# Designing a nanobody against septation protein SpoVG

The target was septation protein SpoVG from Eubacteriales.

Target sequence: MEIISVKITSVFETGAVKAKANAVLGRFGVRGIKVCEGKSGLFVAMPSYKSAKGKYIDIFFPMDKEAKEELAGAVLRAYAEKQAENAAAAALAGQEPG

Starting nanobody, numbered sequentially along the chain: EVKLVESGGGLVQPGGSLRLSCAASGRTDGILLMGWYRQTPGKQRDLVAGILSSGSTRYGDSVKGRFTISRDNTKNTVYLQMNSLKPEDTAVYYCAALALGEDLTTLRYYWGQGTQVTVSS

The predicted pose of the binder on its target:
């Protein structure tokens, strides 16, 4: 299944969720992908629901290591591009950053 | 995983020029963004110029037209050519890289030690 596009839809300055993303995979759209801060850096979390036992269960997810790396890489590349654009916009303001 | 080594900082007169260099070593194939950030005392680091793995460049508005970032992929080195320097460009300049980890599913910032640029008459 081909990754057609990834778009960062929101960026957050605080909290564990740093961004939300949508992806187009072949003829399917996936919403609710997140970029999260973890102990070892930023990682990609798939859309999920919380089970009765309090565990998060992915609704849509890669089935093997290659698929996981391909999808996570695409989302993180889109995030890196967004961060470069956002930092440039902050530098434009020329004021105390928040 | 990624080590960044900066050079080229110093003292320069207003209107002068300076060229910064940053060489990356270690696991460099995962680098998505390299660039230069600057920090004045009491402020956060702000992006001055960045170059994406695609080759696309980004600049802060206060430096557009005066600064040029470029990359030599054969040496994993980025350069910042700084022209028409102003006193307000005085800051510590940090080389930074935003890179995928070994598992290709995480993303981290790596930073150099910083180099002082002082623009003073």
């Amino acid at each position: 299944m081909e990754i057609i596009s990834v778009k960062i839809t929101s960026v957050f300055e605080t909290g564990a969720v740093k961004a939300k993303a949508n992806a187009v995979l072949g003829r399917f759209g996936v919403r609710g992908i997140k970029v999260c801060e973890g102990k070892s850096g930023l990682f990609v979390a798939m859309p999920s629901y919380k089970s009765a036992k309090g565990k998060y269960i992915d609704i849509f997810f890669p089935m093997d290591k290659e698929a996981k790396e391909e999808l996570a890489g695409a989302v993180l590349r889109a995030y890196a591009e967004k961060q470069a654009e956002n930092a440039a916009a902050a530098a434009l303001a020329g004021q105390e950053p928040g | 995983e990624v080590k960044l080594v900066e050079s080229g900082g110093g003292l320069v007169q207003p209107g002068g020029s300076l060229r910064l260099s940053c060489a990356a070593s270690g696991r460099t194939d995962g680098i998505l963004l390299m660039g230069w950030y600057r920090q004045t005392p009491g402020k956060q680091r702000d992006l001055v110029a960045g170059i994406l793995s695609s080759g696309s460049t980004r600049y802060g508005d206060s430096v557009k037209g005066r600064f040029t970032i470029s990359r030599d992929n054969t040496k994993n080195t980025v350069y910042l050519q700084m022209n028409s320097l102003k006193p307000e460009d005085t800051a510590v300049y940090y080389c930074a890289a935003l890179a995928l980890g070994e598992d290709l599913t995480t993303l981290r910032y790596y930073w150099g030690q910083g180099t002082q640029v002082t623009v003073s008459s």

All structures and binding effects described here, however plausible, were computed rather than measured.

## 1. D29F, L100F, E102R and T106S

As far as binding the target went, combining D29F, L100F, E102R and T106S was predicted to be detrimental. The mutations put aromatic rings into the binder loops CDR1 and CDR3, reversed a charge and removed a methyl group. Neither the starting nanobody nor this mutant could be placed reliably on the target, so no contact explained the decline. The starting design remained the current lead.

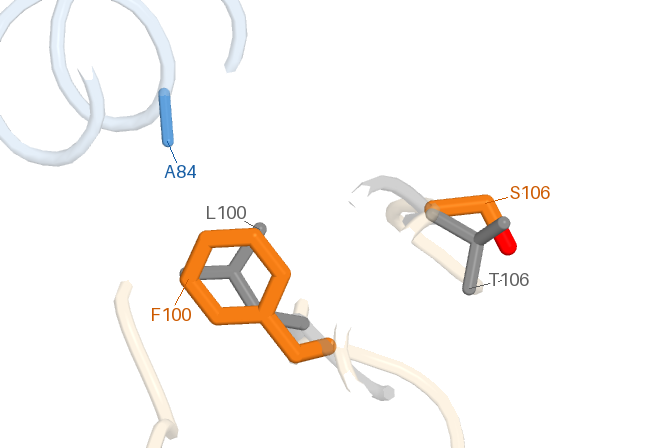
L100F and T106S near target Ala84, with the old binder laid onto the new pose (old side chains gray, new ones orange, target residues blue). Each close-up shows one of several predicted models, with close polar atoms joined by dashes; a bond that most other predictions lack is treated as absent in the text.

## 2. R58W, L107V and R108N

In the R58W, L107V and R108N mutant, predicted recognition of the target was poorer. The binder lost a positive charge from each of CDR2 and CDR3, and residue 107 became shorter. Its position on the target was still uncertain, which left the cause open.

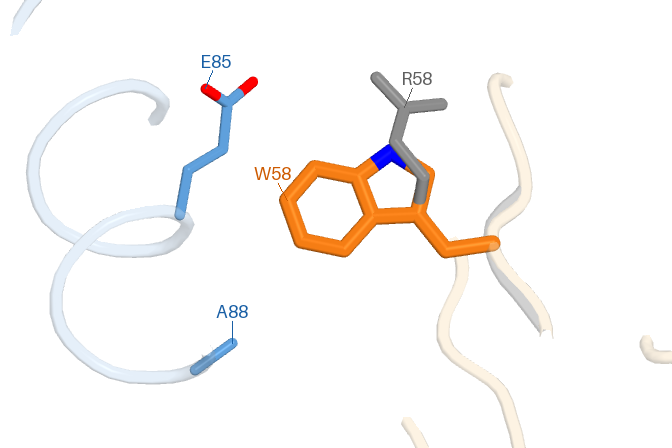
R58W near target Glu85 and Ala88, with the old binder laid onto the new pose.

## 3. L32W and T106W

Once L32W and T106W were made, the binder was expected to grip the target more loosely than the current lead did. Tryptophan can bury a large surface, but adding one to both CDR1 and CDR3 produced no well-defined complex.

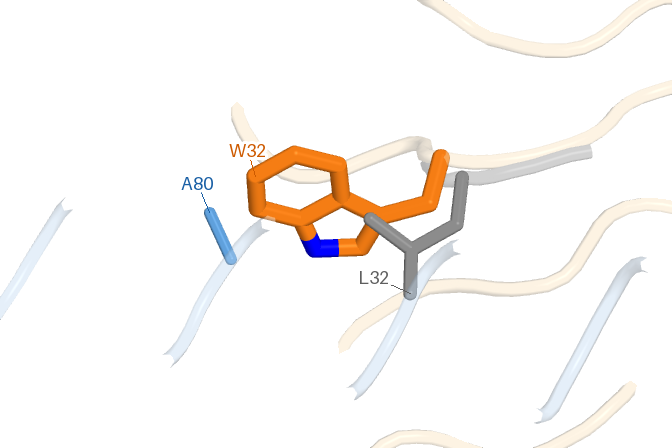
L32W near target Ala80, with the old binder superimposed on the new pose.

## 4. L32I and L107K

For target binding, L32I with L107K was computed to be unfavorable. The first mutation moved a side-chain branch in CDR1, and the second put a charge at a hydrophobic CDR3 position. Without a dependable binding geometry, neither could be blamed.

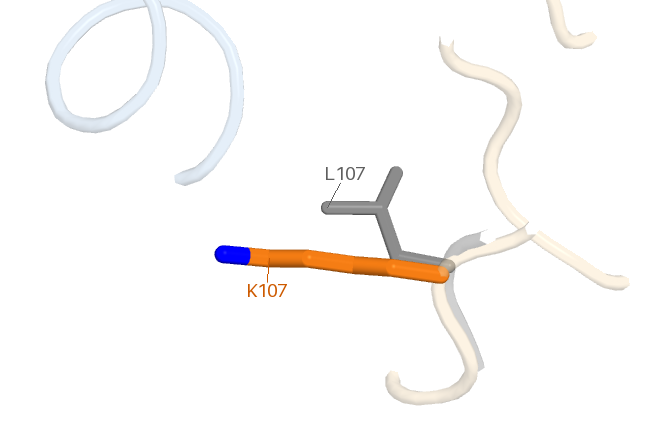
L107K, with the old binder laid onto the new pose and no target residue close enough to draw.

## 5. L33K, D103L and T106E

In the L33K, D103L and T106E mutant, modelled recognition of the target was weaker. Adding a positive charge to CDR1 and moving a negative one along CDR3 left the binding site unresolved, and the starting design was kept.

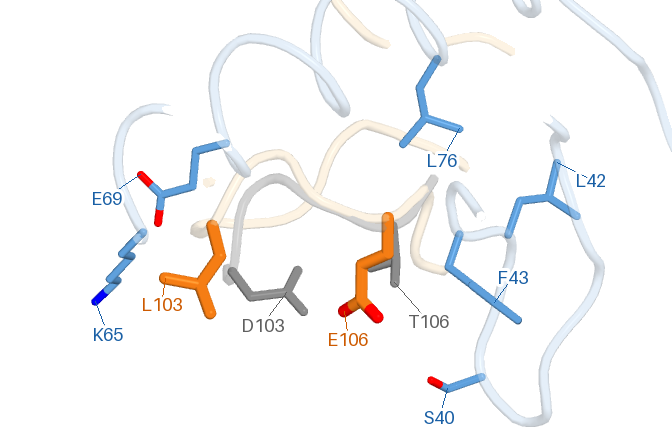
T106E and D103L with target Ser40, Leu42, Phe43, Lys65, Glu69 and Leu76.

## 6. R58H and L104G

With R58H and L104G in place, the binder was predicted to hold the target far more tightly than the current lead did. A well-defined complex appeared for the first time. His58 in CDR2 packed against target Ala84 and Glu85, while Gly104 in CDR3 brushed Glu69, Ala72, Gly73 and Leu76 on the same target helix.

Glycine has no side chain and permits unusual backbone angles, so it may have let CDR3 lie close to the helix. Histidine may also have fitted better than the longer arginine. The two effects could not be separated, and both mutations were carried forward in the new lead.

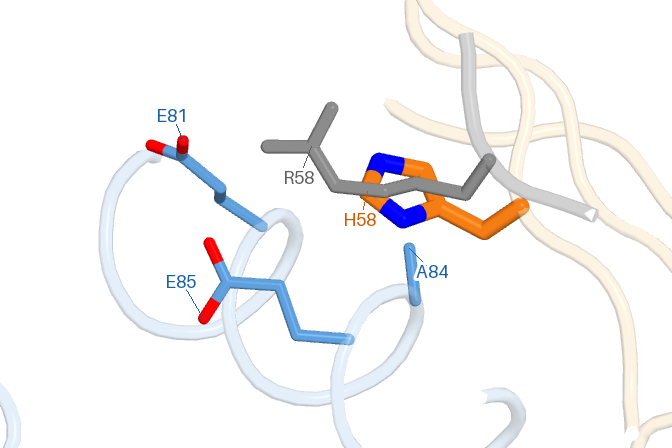
R58H beside target Glu81, Ala84 and Glu85.

## 7. Y59Q, T105W and L107F

In terms of binding, Y59Q, T105W and L107F together were predicted to be highly detrimental. In the current lead, binder Tyr59 had grazed target Ala87 and Ala88, and Thr105 had rested against target Lys68, Glu69 and Ala72. Binder Leu107 had formed a backbone-to-backbone hydrogen bond with target Leu42 and packed against Leu42, Leu76 and Tyr79. The mutant had no reliable placement, perhaps because two aromatic rings crowded this closely fitted part of CDR3.

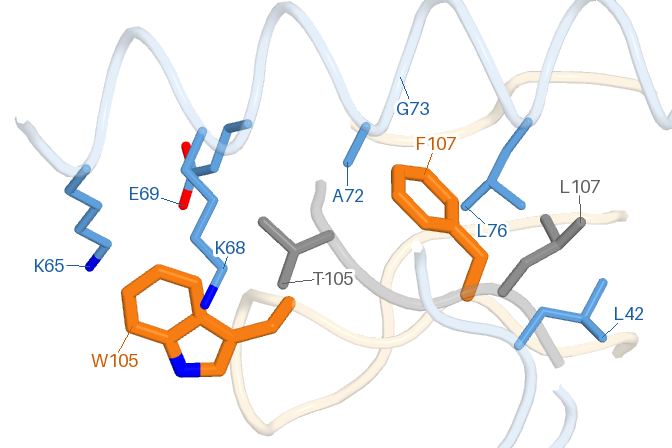
L107F and T105W among target residues including Leu42, Lys68, Glu69, Ala72 and Leu76.

## 8. D29S, A99S, L107A and Y109W

In the D29S, A99S, L107A and Y109W mutant, predicted recognition of the target was better. Binder Ala107 gave up packing against target Leu42 and Tyr79, but kept the Leu76 contact and the backbone hydrogen bond, which needs no long side chain. Binder Tyr109 had hydrogen-bonded to target Gln83, whereas Trp109 only skimmed Gln83 and Leu42. Positions 29 and 99 made no persistent contact before or after.

Elsewhere, binder Leu32, Leu52 and Leu98 gained contacts with target Leu76, Ala80 and Tyr79, respectively, while binder Leu33 lost one with Ala84. The smaller residue 107 may have let the loops settle differently, although no mutation was tested alone. This mutant became the current lead.

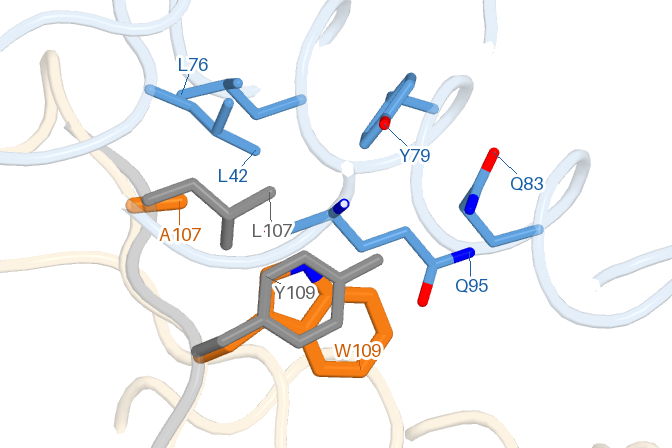
L107A and Y109W with target Leu42, Leu76, Tyr79, Gln83 and Gln95.

## 9. L32Y, T105N and W109S

After L32Y, T105N and W109S were introduced, the binder was expected to grip far more loosely than the current lead did. Binder Leu32 had lain against target Leu76, Arg77 and Ala80, a patch that may not accommodate a larger, more polar tyrosine. Asparagine also lacked the methyl group that Thr105 offered the helix, and serine removed the ring that had skimmed target Leu42. The complex was no longer well defined.

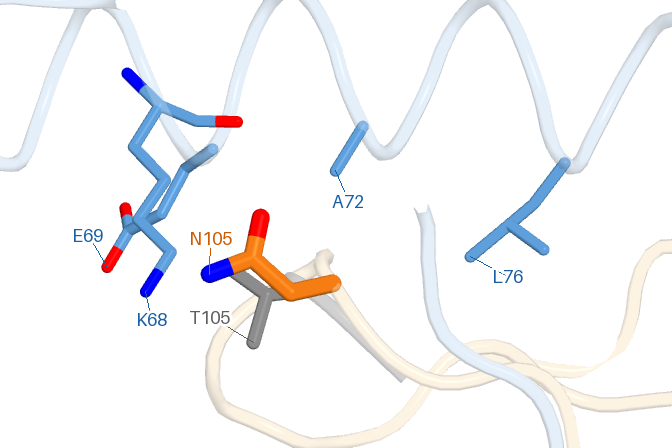
T105N near target Lys68, Glu69, Ala72 and Leu76, with the mutant laid onto the earlier design's pose.

## 10. T105Y, T106V and R108H

As for binding the target, the set T105Y, T106V and R108H was computed to be very harmful. Binder Thr106 had packed against target Phe43, and Arg108 had hydrogen-bonded to the backbone of target Lys39 and Ser40. Histidine may have been too short to reach that loop, and tyrosine too bulky at position 105. The mutant's placement was too uncertain to check either idea.

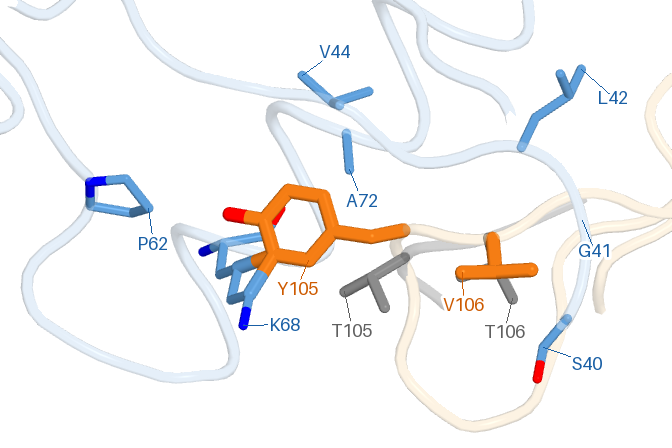
T105Y and T106V with target Ser40, Gly41, Leu42, Val44, Pro62, Lys68 and Ala72.

## 11. L52Y, L98I, L100H and T105V

In the L52Y, L98I, L100H and T105V mutant, modelled recognition was much poorer, and no clear binding mode remained. Binder Leu52 had covered target Ala80, Glu81 and Ala84, Leu98 had met target Tyr79 and Ala80, and Leu100 had met target Leu76. Changing the shape or polarity of three packing leucines probably mattered more than exchanging threonine for the similarly sized valine.

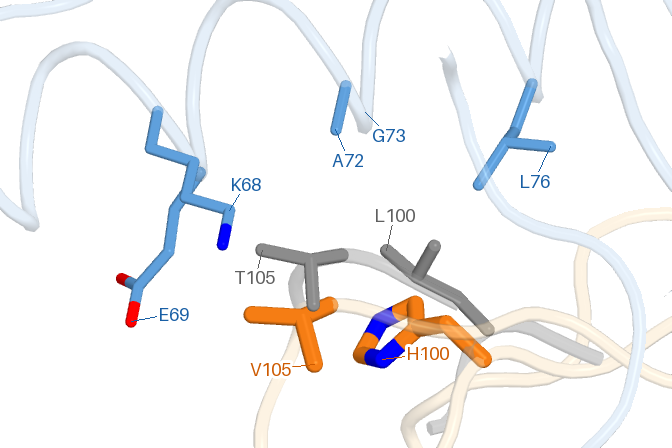
T105V and L100H near target Lys68, Glu69, Ala72, Gly73 and Leu76, overlaid on the earlier design's pose.

## 12. M34T, L100I and E102R

Once M34T, L100I and E102R were made, the binder was predicted to grip the target more tightly than the current lead did. Binder Ile100 preserved the hydrophobic contact with target Leu76, and binder Leu33 gained one with target Ala80. Positions 34 and 102 had no lasting target contact in either design.

Thr34 might have adjusted CDR1, and Arg102 might have suited the glutamate-bearing helix at long range, but the contacts did not establish a cause. All three mutations were carried forward, including E102R, which had been discarded with mutant 1.

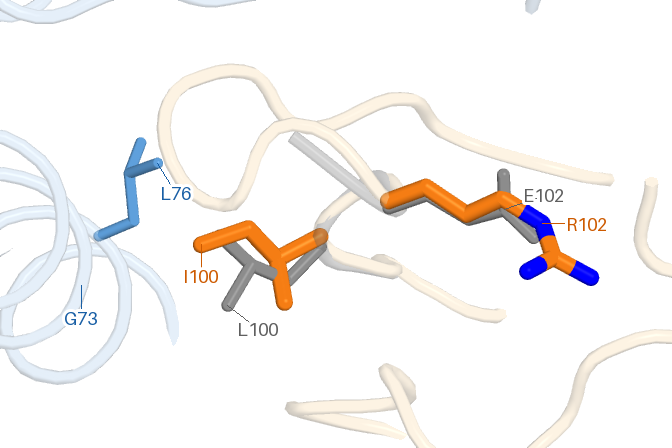
L100I and E102R with target Gly73 and Leu76.

## 13. L32F and H58L

Where binding was concerned, L32F with H58L was predicted to be strongly detrimental, and the binder lost its defined position. Its Leu32 had contacted target Leu76, Arg77 and Ala80, and its His58 had contacted Ala84 and Glu85. As in mutant 9, a ring at position 32 may have been too large, though losing a polar histidine beside the target glutamate could also have contributed.

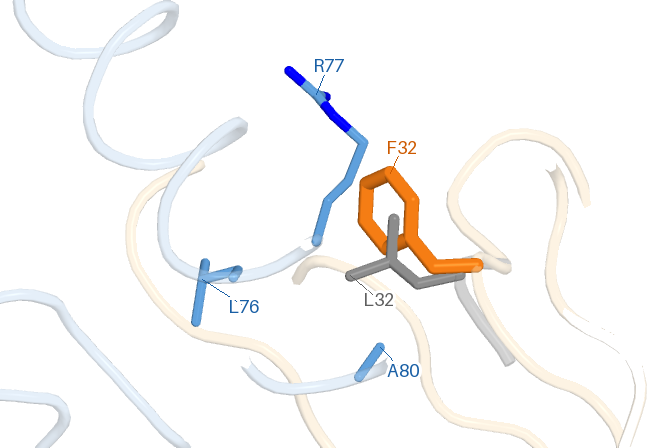
L32F near target Leu76, Arg77 and Ala80, with the mutant laid onto the earlier design's pose.

## 14. L52F, I100V and R108E

In the L52F, I100V and R108E mutant, computed recognition was far weaker, with no trustworthy binding geometry. Phenylalanine added bulk where binder Leu52 had fitted against target Ala80, Glu81 and Ala84, and valine shortened the reach toward target Leu76. Unlike arginine, a charged glutamate side chain could not donate a hydrogen bond to the backbone of target Ser40. Any of these changes might have been responsible.

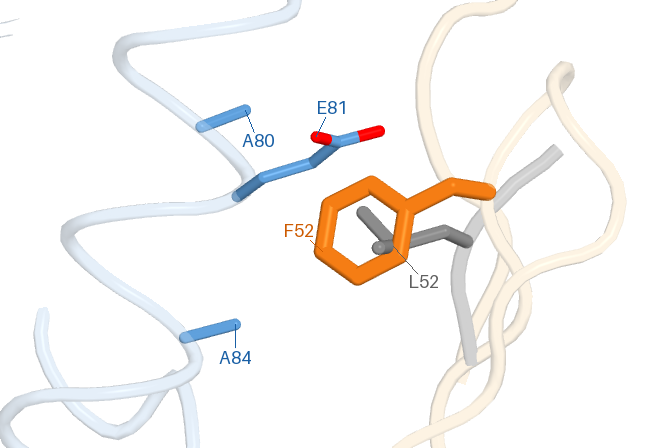
L52F beside target Ala80, Glu81 and Ala84.

## 15. L33D, D103K, T105A and T106S

With L33D, D103K, T105A and T106S installed, the binder was expected to hold on much more loosely than the current lead did. Binder Leu33 had covered target Ala80 and Ala84, a nonpolar surface probably ill suited to aspartate. Trimming both threonines may also have weakened packing against the helix and target Phe43. Binder Asp103 had only grazed target Glu69, and any attraction from lysine was insufficient to preserve a defined complex.

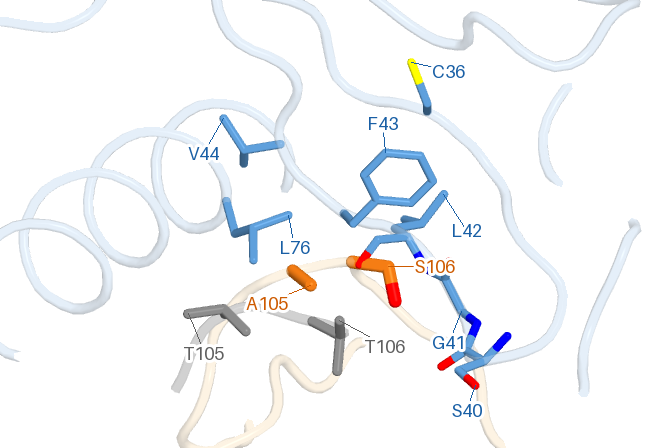
T105A and T106S near target Ser40, Leu42, Phe43, Val44 and Leu76, overlaid on the earlier design's pose.

## 16. L98Y and I100V

For binding the target, L98Y with I100V was predicted to be very unfavorable, and the mutant could not be positioned with confidence. Binder Leu98 had packed against target Tyr79 and Ala80, and Ile100 against target Leu76. Tyrosine may have overfilled one site while valine underfilled the other, although I100V was never tested alone.

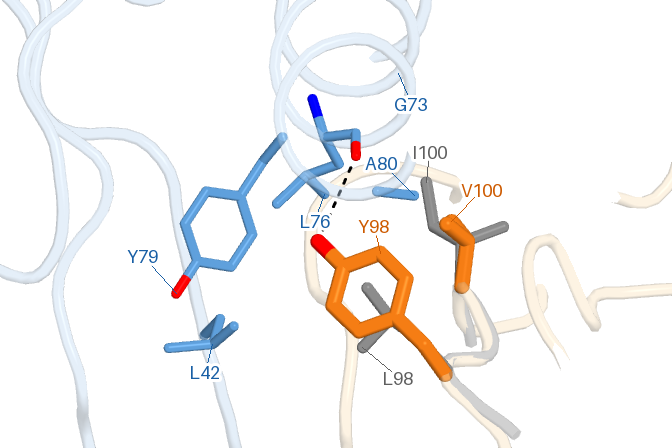
L98Y and I100V with target Leu42, Gly73, Leu76, Tyr79 and Ala80.

## 17. D103E and T106Y

In the D103E and T106Y mutant, predicted recognition of the target was poorer. Binder Glu103 touched target Glu69 only lightly, as aspartate had. Binder Tyr106 kept threonine's contact with target Phe43 and also reached Ser40 and Gly41. The contacts therefore did not explain the decline: touching more of the target did not guarantee a better design.

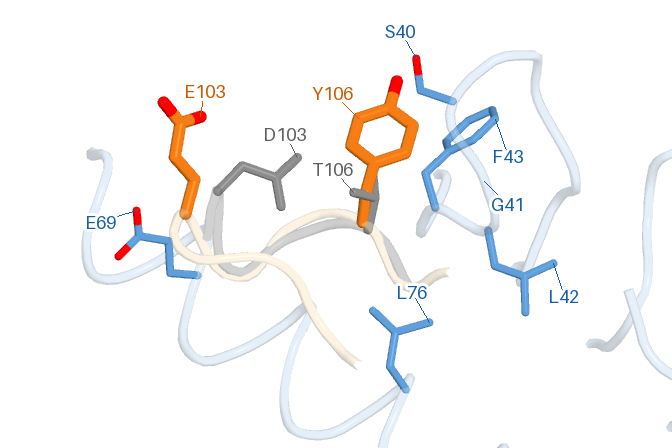
T106Y and D103E with target Ser40, Gly41, Leu42, Phe43, Glu69 and Leu76.

## 18. S54D, S56D, I100L and T105V

Once S54D, S56D, I100L and T105V were made, the binder was expected to grip about as tightly as the current lead did. Neither CDR2 position engaged the target consistently, as serine or as aspartate. Binder Leu100 only brushed target Gly73 and Leu76, whereas isoleucine had packed against Leu76. Val105 retained threonine's contacts with target Lys68, Glu69 and Ala72, suggesting that shape mattered more there than the hydroxyl group. The current lead was kept.

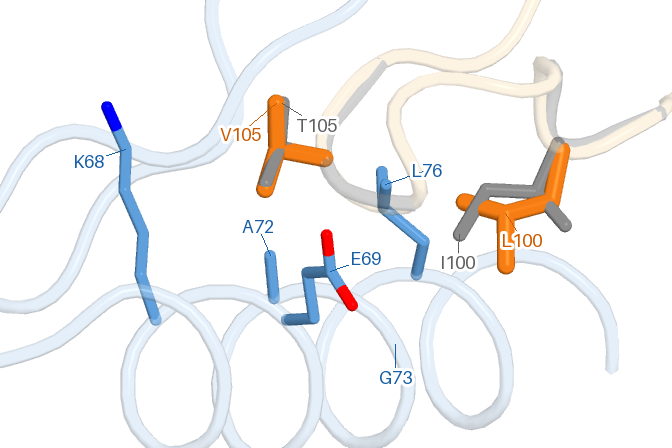
T105V and I100L with target Lys68, Glu69, Ala72, Gly73 and Leu76.

## The final design and the target's preferences

Mutant 12 was the best design overall, with a confidently modelled interface and far better predicted binding than the starting nanobody. It carried D29S, M34T, R58H, A99S, L100I, E102R, L104G, L107A and Y109W.

Final sequence: EVKLVESGGGLVQPGGSLRLSCAASGRTSGILLTGWYRQTPGKQRDLVAGILSSGSTHYGDSVKGRFTISRDNTKNTVYLQMNSLKPEDTAVYYCAALSIGRDGTTARWYWGQGTQVTVSS

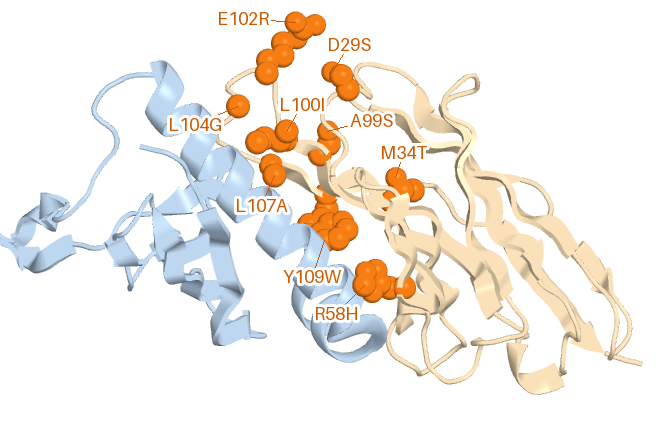
The whole final complex, with the target pale blue, the binder pale orange and side chains that differ from the start as orange spheres.

The predictions favored a binder that covered the target helix from Leu76 to Ala87 with medium-sized aliphatic side chains. Binder Leu32, Leu33, Leu52, Leu98, Ile100 and framework Leu47 supplied these, with His58 beside target Ala84 and Glu85.

In CDR3, they favored compact residues: glycine at 104, threonine or valine at 105, threonine at 106 against target Phe43, and alanine at 107, whose backbone paired with target Leu42. Binder Arg108 added a long hydrogen-bond donor reaching the backbone of target Ser40.

They disfavored mutants with aromatic rings at binder positions 32, 52, 98 or 105, a charge at 33, or a replacement for Arg108. Because every mutant combined several changes, these preferences remained inferences, but together they pointed toward close aliphatic packing and backbone hydrogen bonds, and away from added bulk against the helix.